The target is a SET domain-containing protein from Cyanophyceae.

Target sequence: MALHQSSSTMAALPTATTPISSSIAQEPNQDNLQMTCTGSILVNDLDFTVFFTREAGFSRIELRRRSSGQRIAETFLSYDRNNSKGQAIWRGSVNDMADVTLVHLSNRPARVGDQVSVGYDGQWGRGTCR

Starting antibody Fv, numbered sequentially along each chain: VH: QVQLQESGPGLVKPSETLSLTCTVSGFFLKLSLIHWVRQAPGKGLEWLGVILIDGRTYYNTPFTSRLTISVDTSKNQFSLKLSSVTAADTAVYYCARTLGAVIYHWGQGTLVTVSS VL: EIVLTQSPDFQSVTPKEKVTITCRASQSVNYQLHWYQQKPDQSPKLLIKHTSTLQSGIPSRFSGSGSGTDFTLTINSLEAEDAATYYCQQSFGFRLTFGQGTKLEIK

Backbone model:
């Protein structure tokens, strides 16, 4: 499994934080962020869509055949743990046959523009959240 | 805040169709799923099925021949129809909202009694 | 179908005691096991999601553990208001199932 780490885009806060603290404090936005994270596992001819909400996290995934667009699987994902880089790992199981793994490629709370890495059947692909 | 409210007749005769509506109000996330769950008096929770906002449904196996769940997104309304009811279908019926797999919001429930 | 079997079905308990409720799944559900509390004449309330994550607003005396097929809800130092029926629920795929419930009463 290859974890394709992109660097976090966490900016240093100019006034109220230490260098390691989150830079997003005091944003007046709603806690109801909804986004989808899409990408491909090219070797497997798969596209994926991951559904995110602030309340539930990266809680659902669809896998579609890239060549046809046909949905071939969907399942829920559950939070498992953070890895040593502080990146959240989410897992699910498709048809009792194969694990699906998502790695949130950031150590900060999820936001639009973040990347994820999705593993299925031994192969990985990267997606972007919008 | 999200609210779910079940409505429908409280009494249904055997062999007829039970019909319920779940109206959702407040801020409703478009990625939500709506489930129907029932609870017979003094018994446990029984999952009936789920509908996604795009209209796809998944039903509990014993109910696949009798259950229809539908949505009217323009009205924020979800409907349940259960045909050919018997006394065994007497229960409190809940609609419930998930974000993914976890049920975060439950309606208040409505009792439906199946009786002659 | 994934069957969840809770134990015990019923328990009469003294306040301040530790209470353990188990839930066994007929096949692995990984960490997709959640716990709900239901008081008489009320809708269920989410306590613990994804095996061990405490829902916001739930007292810290509640905890969950397990993985795969065997799961435990623990109430550390029972309070009188914890008298209720407790349900486990699995979410493997979209087809959900609940355990049969565990009723706790205060002695």
């Amino acid at each position: 499994m290859a974890l394709h780490q992109s660097s976090s885009t966490m900016a240093a806060l100019p006034t109220a934080t230490t260098p390691i603290s989150s830079s997003i404090a005091q944003e007046p936005n709603q806690d109801n962020l909804q986004m989808t994270c899409t990408g491909s596992i090219l070797v497997n001819d798969l596209d994926f869509t991951v559904f995110f909400t602030r309340e539930a996290g990266f809680s659902r995934i669809e896998l579609r055949r890239r060549s046809s667009g046909q949905r071939i699987a969907e399942t829920f994902l559950s939070y498992d743990r953070n890895n040593s880089k502080g990146q959240a790992i989410w897992r699910g199981s498709v048809n009792d046959m194969a694990d699906v793994t998502l790695v949130h490629l950031s150590n900060r709370p999820a936001r639009v523009g973040d990347q994820v890495s999705v593993g299925y059947d031994g192969q990985w692909g990267r997606g972007t959240c919008r | 805040q999200v609210q779910l409210q079940e409505s429908g007749p409280g009494l249904v005769k055997p062999s007829e169709t039970l019909s319920l509506t779940c109206t959702v109000s407040g801020f409703f996330l478009k990625l939500s799923l709506i489930h129907w769950v029932r609870q017979a008096p003094g018994k446990g929770l029984e999952w009936l099925g789920v509908i996604l906002i795009d209209g796809r449904t998944y039903y509990n196996t014993p109910f696949t021949s009798r259950l229809t769940i539908s949505v009217d997104t323009s009205k924020n309304q979800f409907s349940l129809k259960l045909s050919s009811v018997t006394a065994a279908d007497t229960a409190v019926y809940y609609c419930a909202r998930t974000l993914g797999a976890v049920i975060y919001h439950w309606g208040q429930g409505t009792l439906v009694t199946v009786s002659s | 179908e994934i069957v969840l079997t809770q134990s015990p079905d019923f328990q009469s308990v003294t306040p301040k005691e530790k209470v353990t409720i188990t839930c066994r799944a007929s096949q692995s559900v990984n960490y997709q096991l959640h716990w709900y509390q239901q008081k008489p004449d009320q809708s269920p309330k989410l306590l613990i999601k994804h095996t061990s994550t405490l829902q916001s607003g739930i007292p810290s005396r509640f905890s969950g553990s397990g993985s795969g097929t065997d799961f435990t809800l623990t109430i550390n130092s029972l309070e009188a208001e914890d008298a209720a029926t407790y349900y486990c629920q699995q979410s493997f795929g979209f087809r959900l199932t609940f355990g049969q419930g565990t009723k706790l009463e205060i002695k």

All structures and all effects on binding are computed, not measured.

## Variant 1

Problem: How does heavy-chain R56P + Y58F, in CDR-H2, compare with the starting sequence?

Solution: It ranks lower and is set aside. In the parent sequence, R56 forms salt bridges with target E62 and E74, and Y58 hydrogen-bonds to E74. The variant cannot be placed reliably. Losing the charge and the hydroxyl may both matter, but their effects cannot be separated.

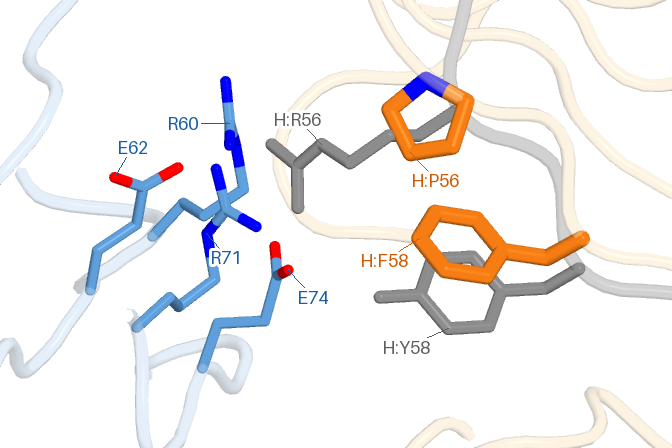
Heavy-chain R56P + Y58F is overlaid on the parent pose, with old side chains gray, new ones orange, and target R60, E62, R71 and E74 blue. These views use one predicted model apiece and draw its polar contacts as dashes; the description keeps to bonds found in a majority of the models.

## Variant 2

Problem: What does light-chain F94P, in CDR-L3, do?

Solution: Predicted affinity falls, so F94 stays. Its ring rests against target R60, E74 and F76. No dependable pose emerges for the variant, but proline probably covers less of this surface and may also bend the loop.

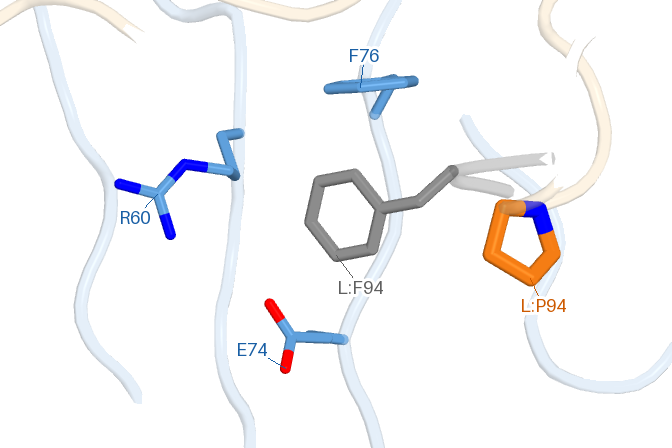
Light-chain F94P is overlaid on the parent pose beside target R60, E74 and F76.

## Variant 3

Problem: Heavy-chain L29D + L99I alters CDR-H1 and CDR-H3. How does it fare?

Solution: It underperforms in silico and is dropped. L29 has no consistent target contact, while L99 lies against target T53, E55 and A56. The variant's placement is uncertain. Aspartate might unsettle CDR-H1, or isoleucine, which branches nearer the backbone, might fit less well.

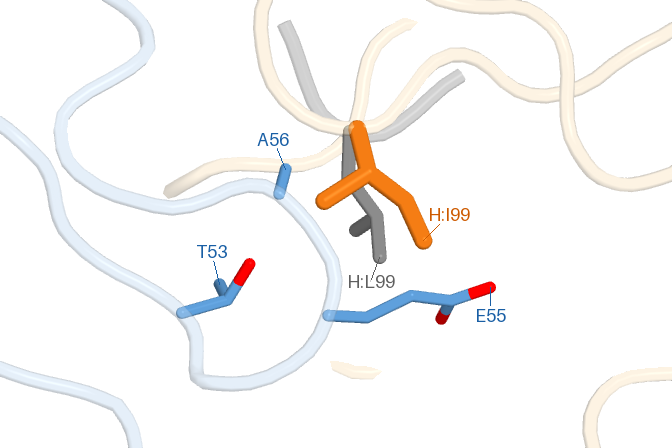
Heavy-chain L99I is superposed on the parent pose near target T53, E55 and A56.

## Variant 4

Problem: What follows from heavy-chain L31S, in CDR-H1?

Solution: The variant is predicted to bind more weakly, and the parent sequence stands. L31 sits against target Q34 and F51. Small, polar serine probably leaves that patch uncovered, though there is no reliable pose to confirm this.

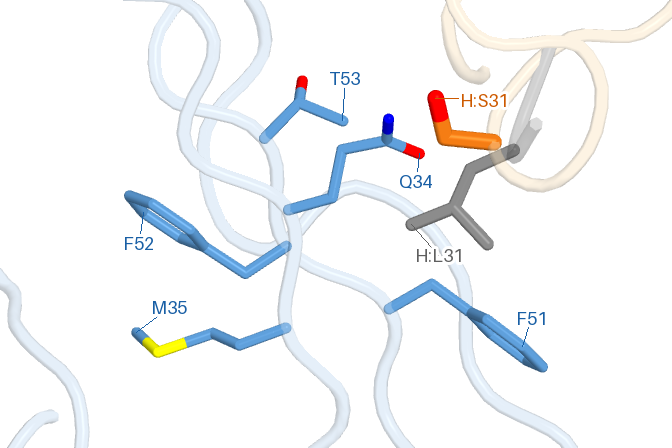
Heavy-chain L31S is overlaid on the parent pose with target Q34, M35, F51, F52 and T53.

## Variant 5

Problem: Where does heavy-chain L31F + light-chain Q32F, in CDR-H1 and CDR-L1, rank?

Solution: It ranks far higher and becomes the parent sequence. Heavy-chain F31 keeps leucine's contacts with target Q34 and F51 and also reaches M35, T36 and T53. Light-chain F32 gives up glutamine's hydrogen bonds to target S78 and the F76 backbone, lying instead across F76, L77 and S78.

Broad rings plausibly suit these surfaces, which are mostly strand, but neither mutation can take the credit alone. The pose also shifts, adding backbone hydrogen bonds from the heavy chain to target Q34, S59 and R60, while some contacts disappear, including the bond from heavy-chain Y58 to target E74.

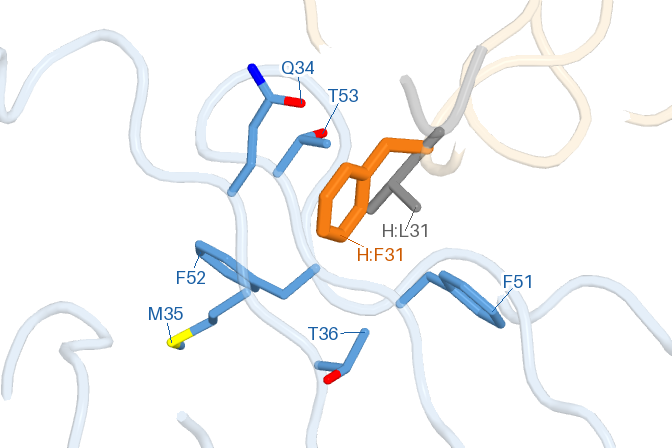
Heavy-chain L31F is shown with target Q34, M35, T36, F51, F52 and T53.

## Variant 6

Problem: How does heavy-chain D54Y + A101E, in CDR-H2 and CDR-H3, perform?

Solution: Predicted affinity falls sharply, and neither mutation is kept. D54 forms a salt bridge with target R71, and A101 touches target F76. The variant's pose is unresolved, but tyrosine cannot supply the charge pair, and glutamate would put a larger, charged group beside a nonpolar ring. Either could be costly.

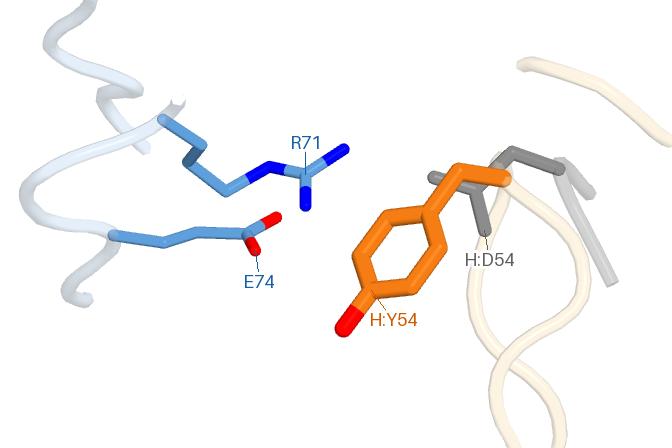
Heavy-chain D54Y is superposed on the parent pose beside target R71 and E74.

## Variant 7

Problem: What is the effect of heavy-chain L99I + Y104F, both in CDR-H3?

Solution: The pair greatly underperforms in silico and is discarded. L99 contacts target E55 and A56, while Y104 touches A56 and hydrogen-bonds to the E55 backbone. Phenylalanine lacks tyrosine's hydroxyl, but L99I also appeared in variant 3, so either may be responsible. No trustworthy pose is available to help decide.

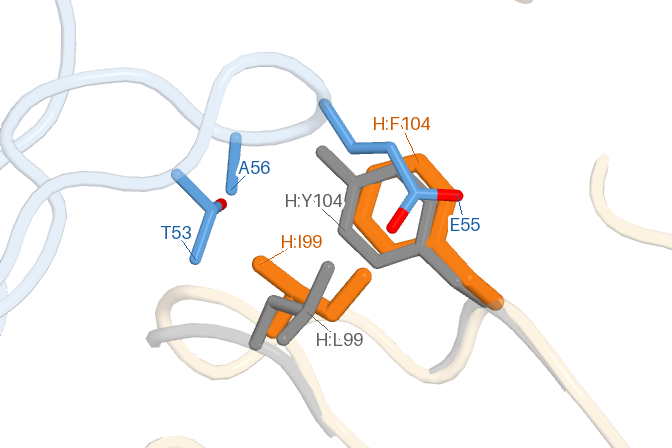
Heavy-chain L99I + Y104F is overlaid on the parent pose near target T53, E55 and A56.

## Variant 8

Problem: How does heavy-chain R97K, in CDR-H3, compare with the parent sequence?

Solution: It ranks far lower, so R97 remains. Arginine forms a salt bridge with target E55. Lysine keeps the charge yet yields no convincing pose, suggesting that arginine's reach or its forked hydrogen-bonding group matters, whether to the contact or to the loop's shape.

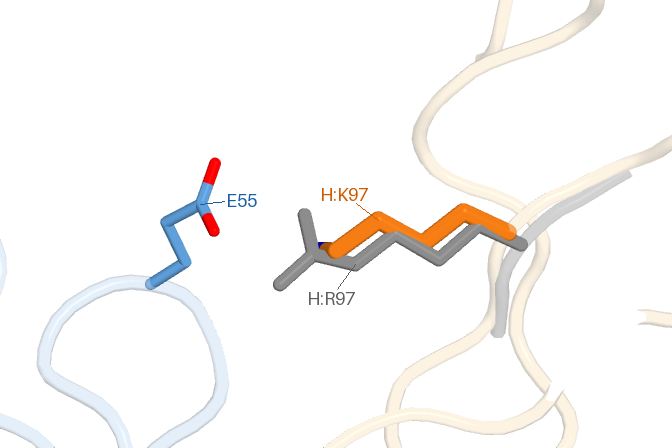
Heavy-chain R97K is superposed on the parent pose beside target E55.

## Variant 9

Problem: What happens with heavy-chain R56G + G100N, in CDR-H2 and CDR-H3?

Solution: The variant is predicted to bind much more weakly and is rejected. R56 pairs with target E62 and E74, and the G100 backbone hydrogen-bonds to target S59. The new contacts are uncertain, but glycine cannot make those salt bridges, and asparagine may crowd a closely approaching loop.

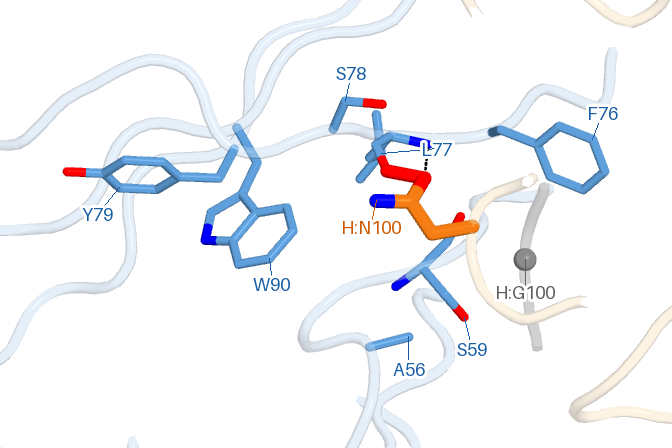
Heavy-chain G100N is shown among target residues including A56, S59, F76 and S78.

## Variant 10

Problem: What does light-chain F92K, in CDR-L3, do?

Solution: Predicted affinity rises, and K92 joins the parent sequence. Phenylalanine only rested against target D96, whereas lysine forms a salt bridge, probably a better match for this acidic loop residue. Elsewhere, light-chain K49 gains a hydrogen bond to the target E55 backbone, and heavy-chain R56 loses its bridge to target E62.

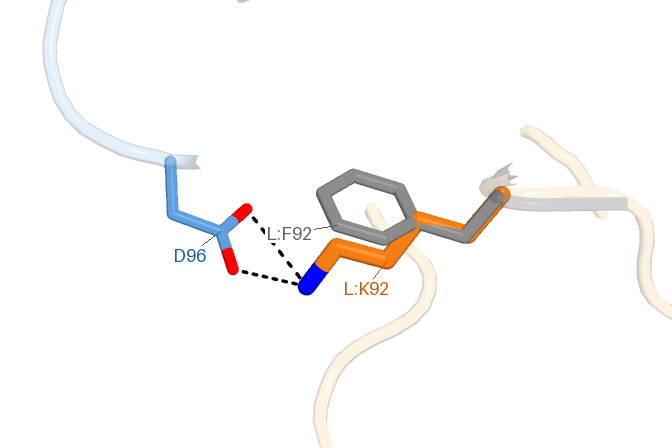
Light-chain F92K is shown with target D96.

## Variant 11

Problem: How does heavy-chain F31N + A101P, in CDR-H1 and CDR-H3, fare?

Solution: It underperforms in silico by a wide margin and is dropped. In a shifted pose, N31 still touches target F51 and T53 and adds a hydrogen bond to the F52 backbone, but loses Q34, M35 and T36. P101 contacts target F76 as alanine did. Reduced coverage at position 31 would fit variants 4 and 5, although proline may also strain its loop.

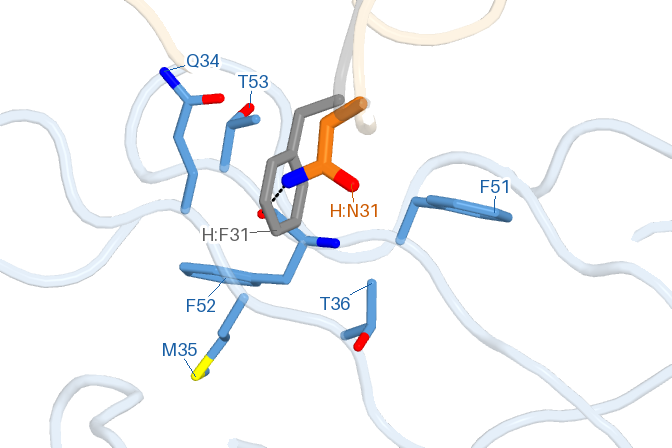
Heavy-chain F31N is shown with target Q34, M35, T36, F51, F52 and T53, with the parent overlaid on the new pose.

## Variant 12

Problem: Where does light-chain G93A, in CDR-L3, rank?

Solution: It ranks about level with the parent sequence, which is retained. Glycine and alanine both only graze target F76, so the added methyl seems to matter little. Contacts gained elsewhere, from heavy-chain K30 to target F51 and light-chain F94 to target R60, bring no clear benefit.

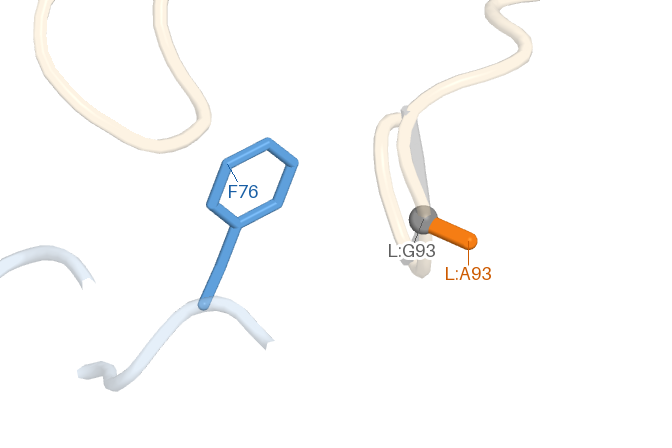
Light-chain G93A is shown beside target F76, with the parent overlaid on the new pose.

## Variant 13

Problem: What follows from heavy-chain F28S + light-chain Y31N, in CDR-H1 and CDR-L1?

Solution: This variant is predicted to bind more tightly and becomes the parent sequence. Light-chain N31 hydrogen-bonds to target S78, which tyrosine hardly reached. Heavy-chain S28 keeps little of phenylalanine's contact with target Q34. The new bond may help, but the mutations are not tested separately, and other contacts change too: heavy-chain L33 meets target F76, while hydrogen bonds to target R60 and E55 are lost.

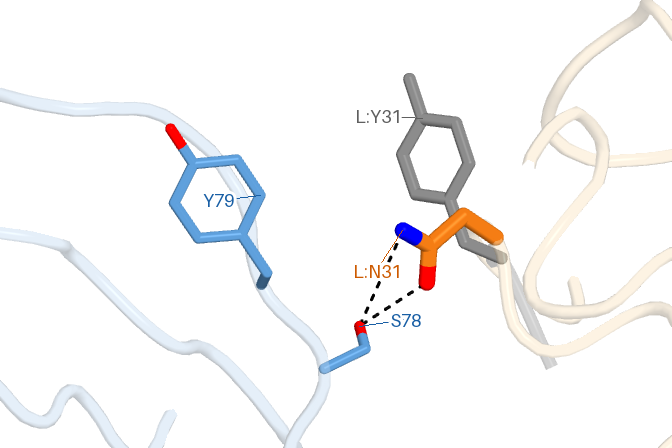
Light-chain Y31N is shown with target S78 and Y79.

## Variant 14

Problem: Heavy-chain R56E reverses a charge in CDR-H2. What is the result?

Solution: Predicted affinity falls, so R56 stays. Arginine bridges to target E62 and E74 despite lying near the positive R60 and R71. Glutamate pairs with R71 instead, while heavy-chain Y58 loses its bond to target E74 and heavy-chain L33 loses contact with target R60 and F76. Engaging the acidic residues appears to outweigh relieving the repulsion.

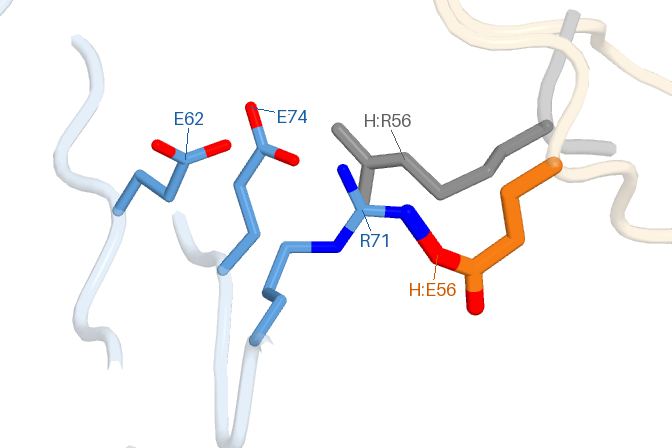
Heavy-chain R56E is shown with target E62, R71 and E74.

## What the predictions favor

The best design is variant 13, which ranks far higher than the start and has a confidently modelled interface. It carries heavy-chain F28S + L31F and light-chain Y31N + Q32F + F92K.

Final sequence: VH: QVQLQESGPGLVKPSETLSLTCTVSGFSLKFSLIHWVRQAPGKGLEWLGVILIDGRTYYNTPFTSRLTISVDTSKNQFSLKLSSVTAADTAVYYCARTLGAVIYHWGQGTLVTVSS VL: EIVLTQSPDFQSVTPKEKVTITCRASQSVNNFLHWYQQKPDQSPKLLIKHTSTLQSGIPSRFSGSGSGTDFTLTINSLEAEDAATYYCQQSKGFRLTFGQGTKLEIK

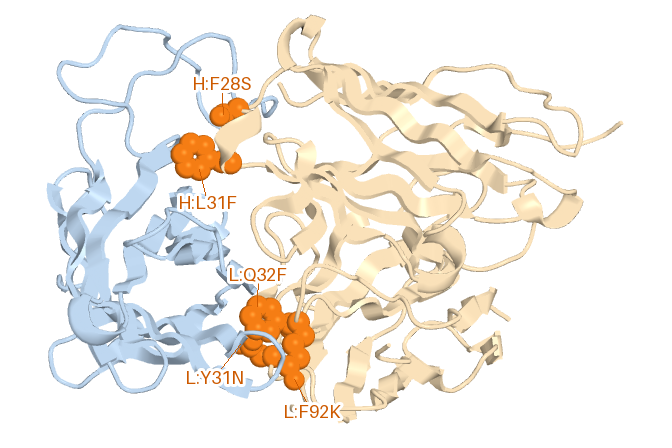
The final complex has the target in pale blue, the binder in pale orange, and side chains that differ from the start as orange spheres.

The predictions favor aromatic rings over the target's strands: heavy-chain F31 on the patch around target Q34 and F51, and light-chain F32 and F94 around target F76. They also favor matched charges, with light-chain K92 facing target D96, heavy-chain R56 facing target E62 and E74, and arginine rather than lysine at heavy-chain 97.

Paired mutations give less direct support for heavy-chain D54 beside target R71, a small heavy-chain A101, heavy-chain L99 and Y104 against target E55 and A56, and light-chain N31 as a hydrogen-bond partner for target S78. The predictions disfavor small polar residues at heavy-chain 31, proline at light-chain 94, and removing or reversing the charge at heavy-chain 56.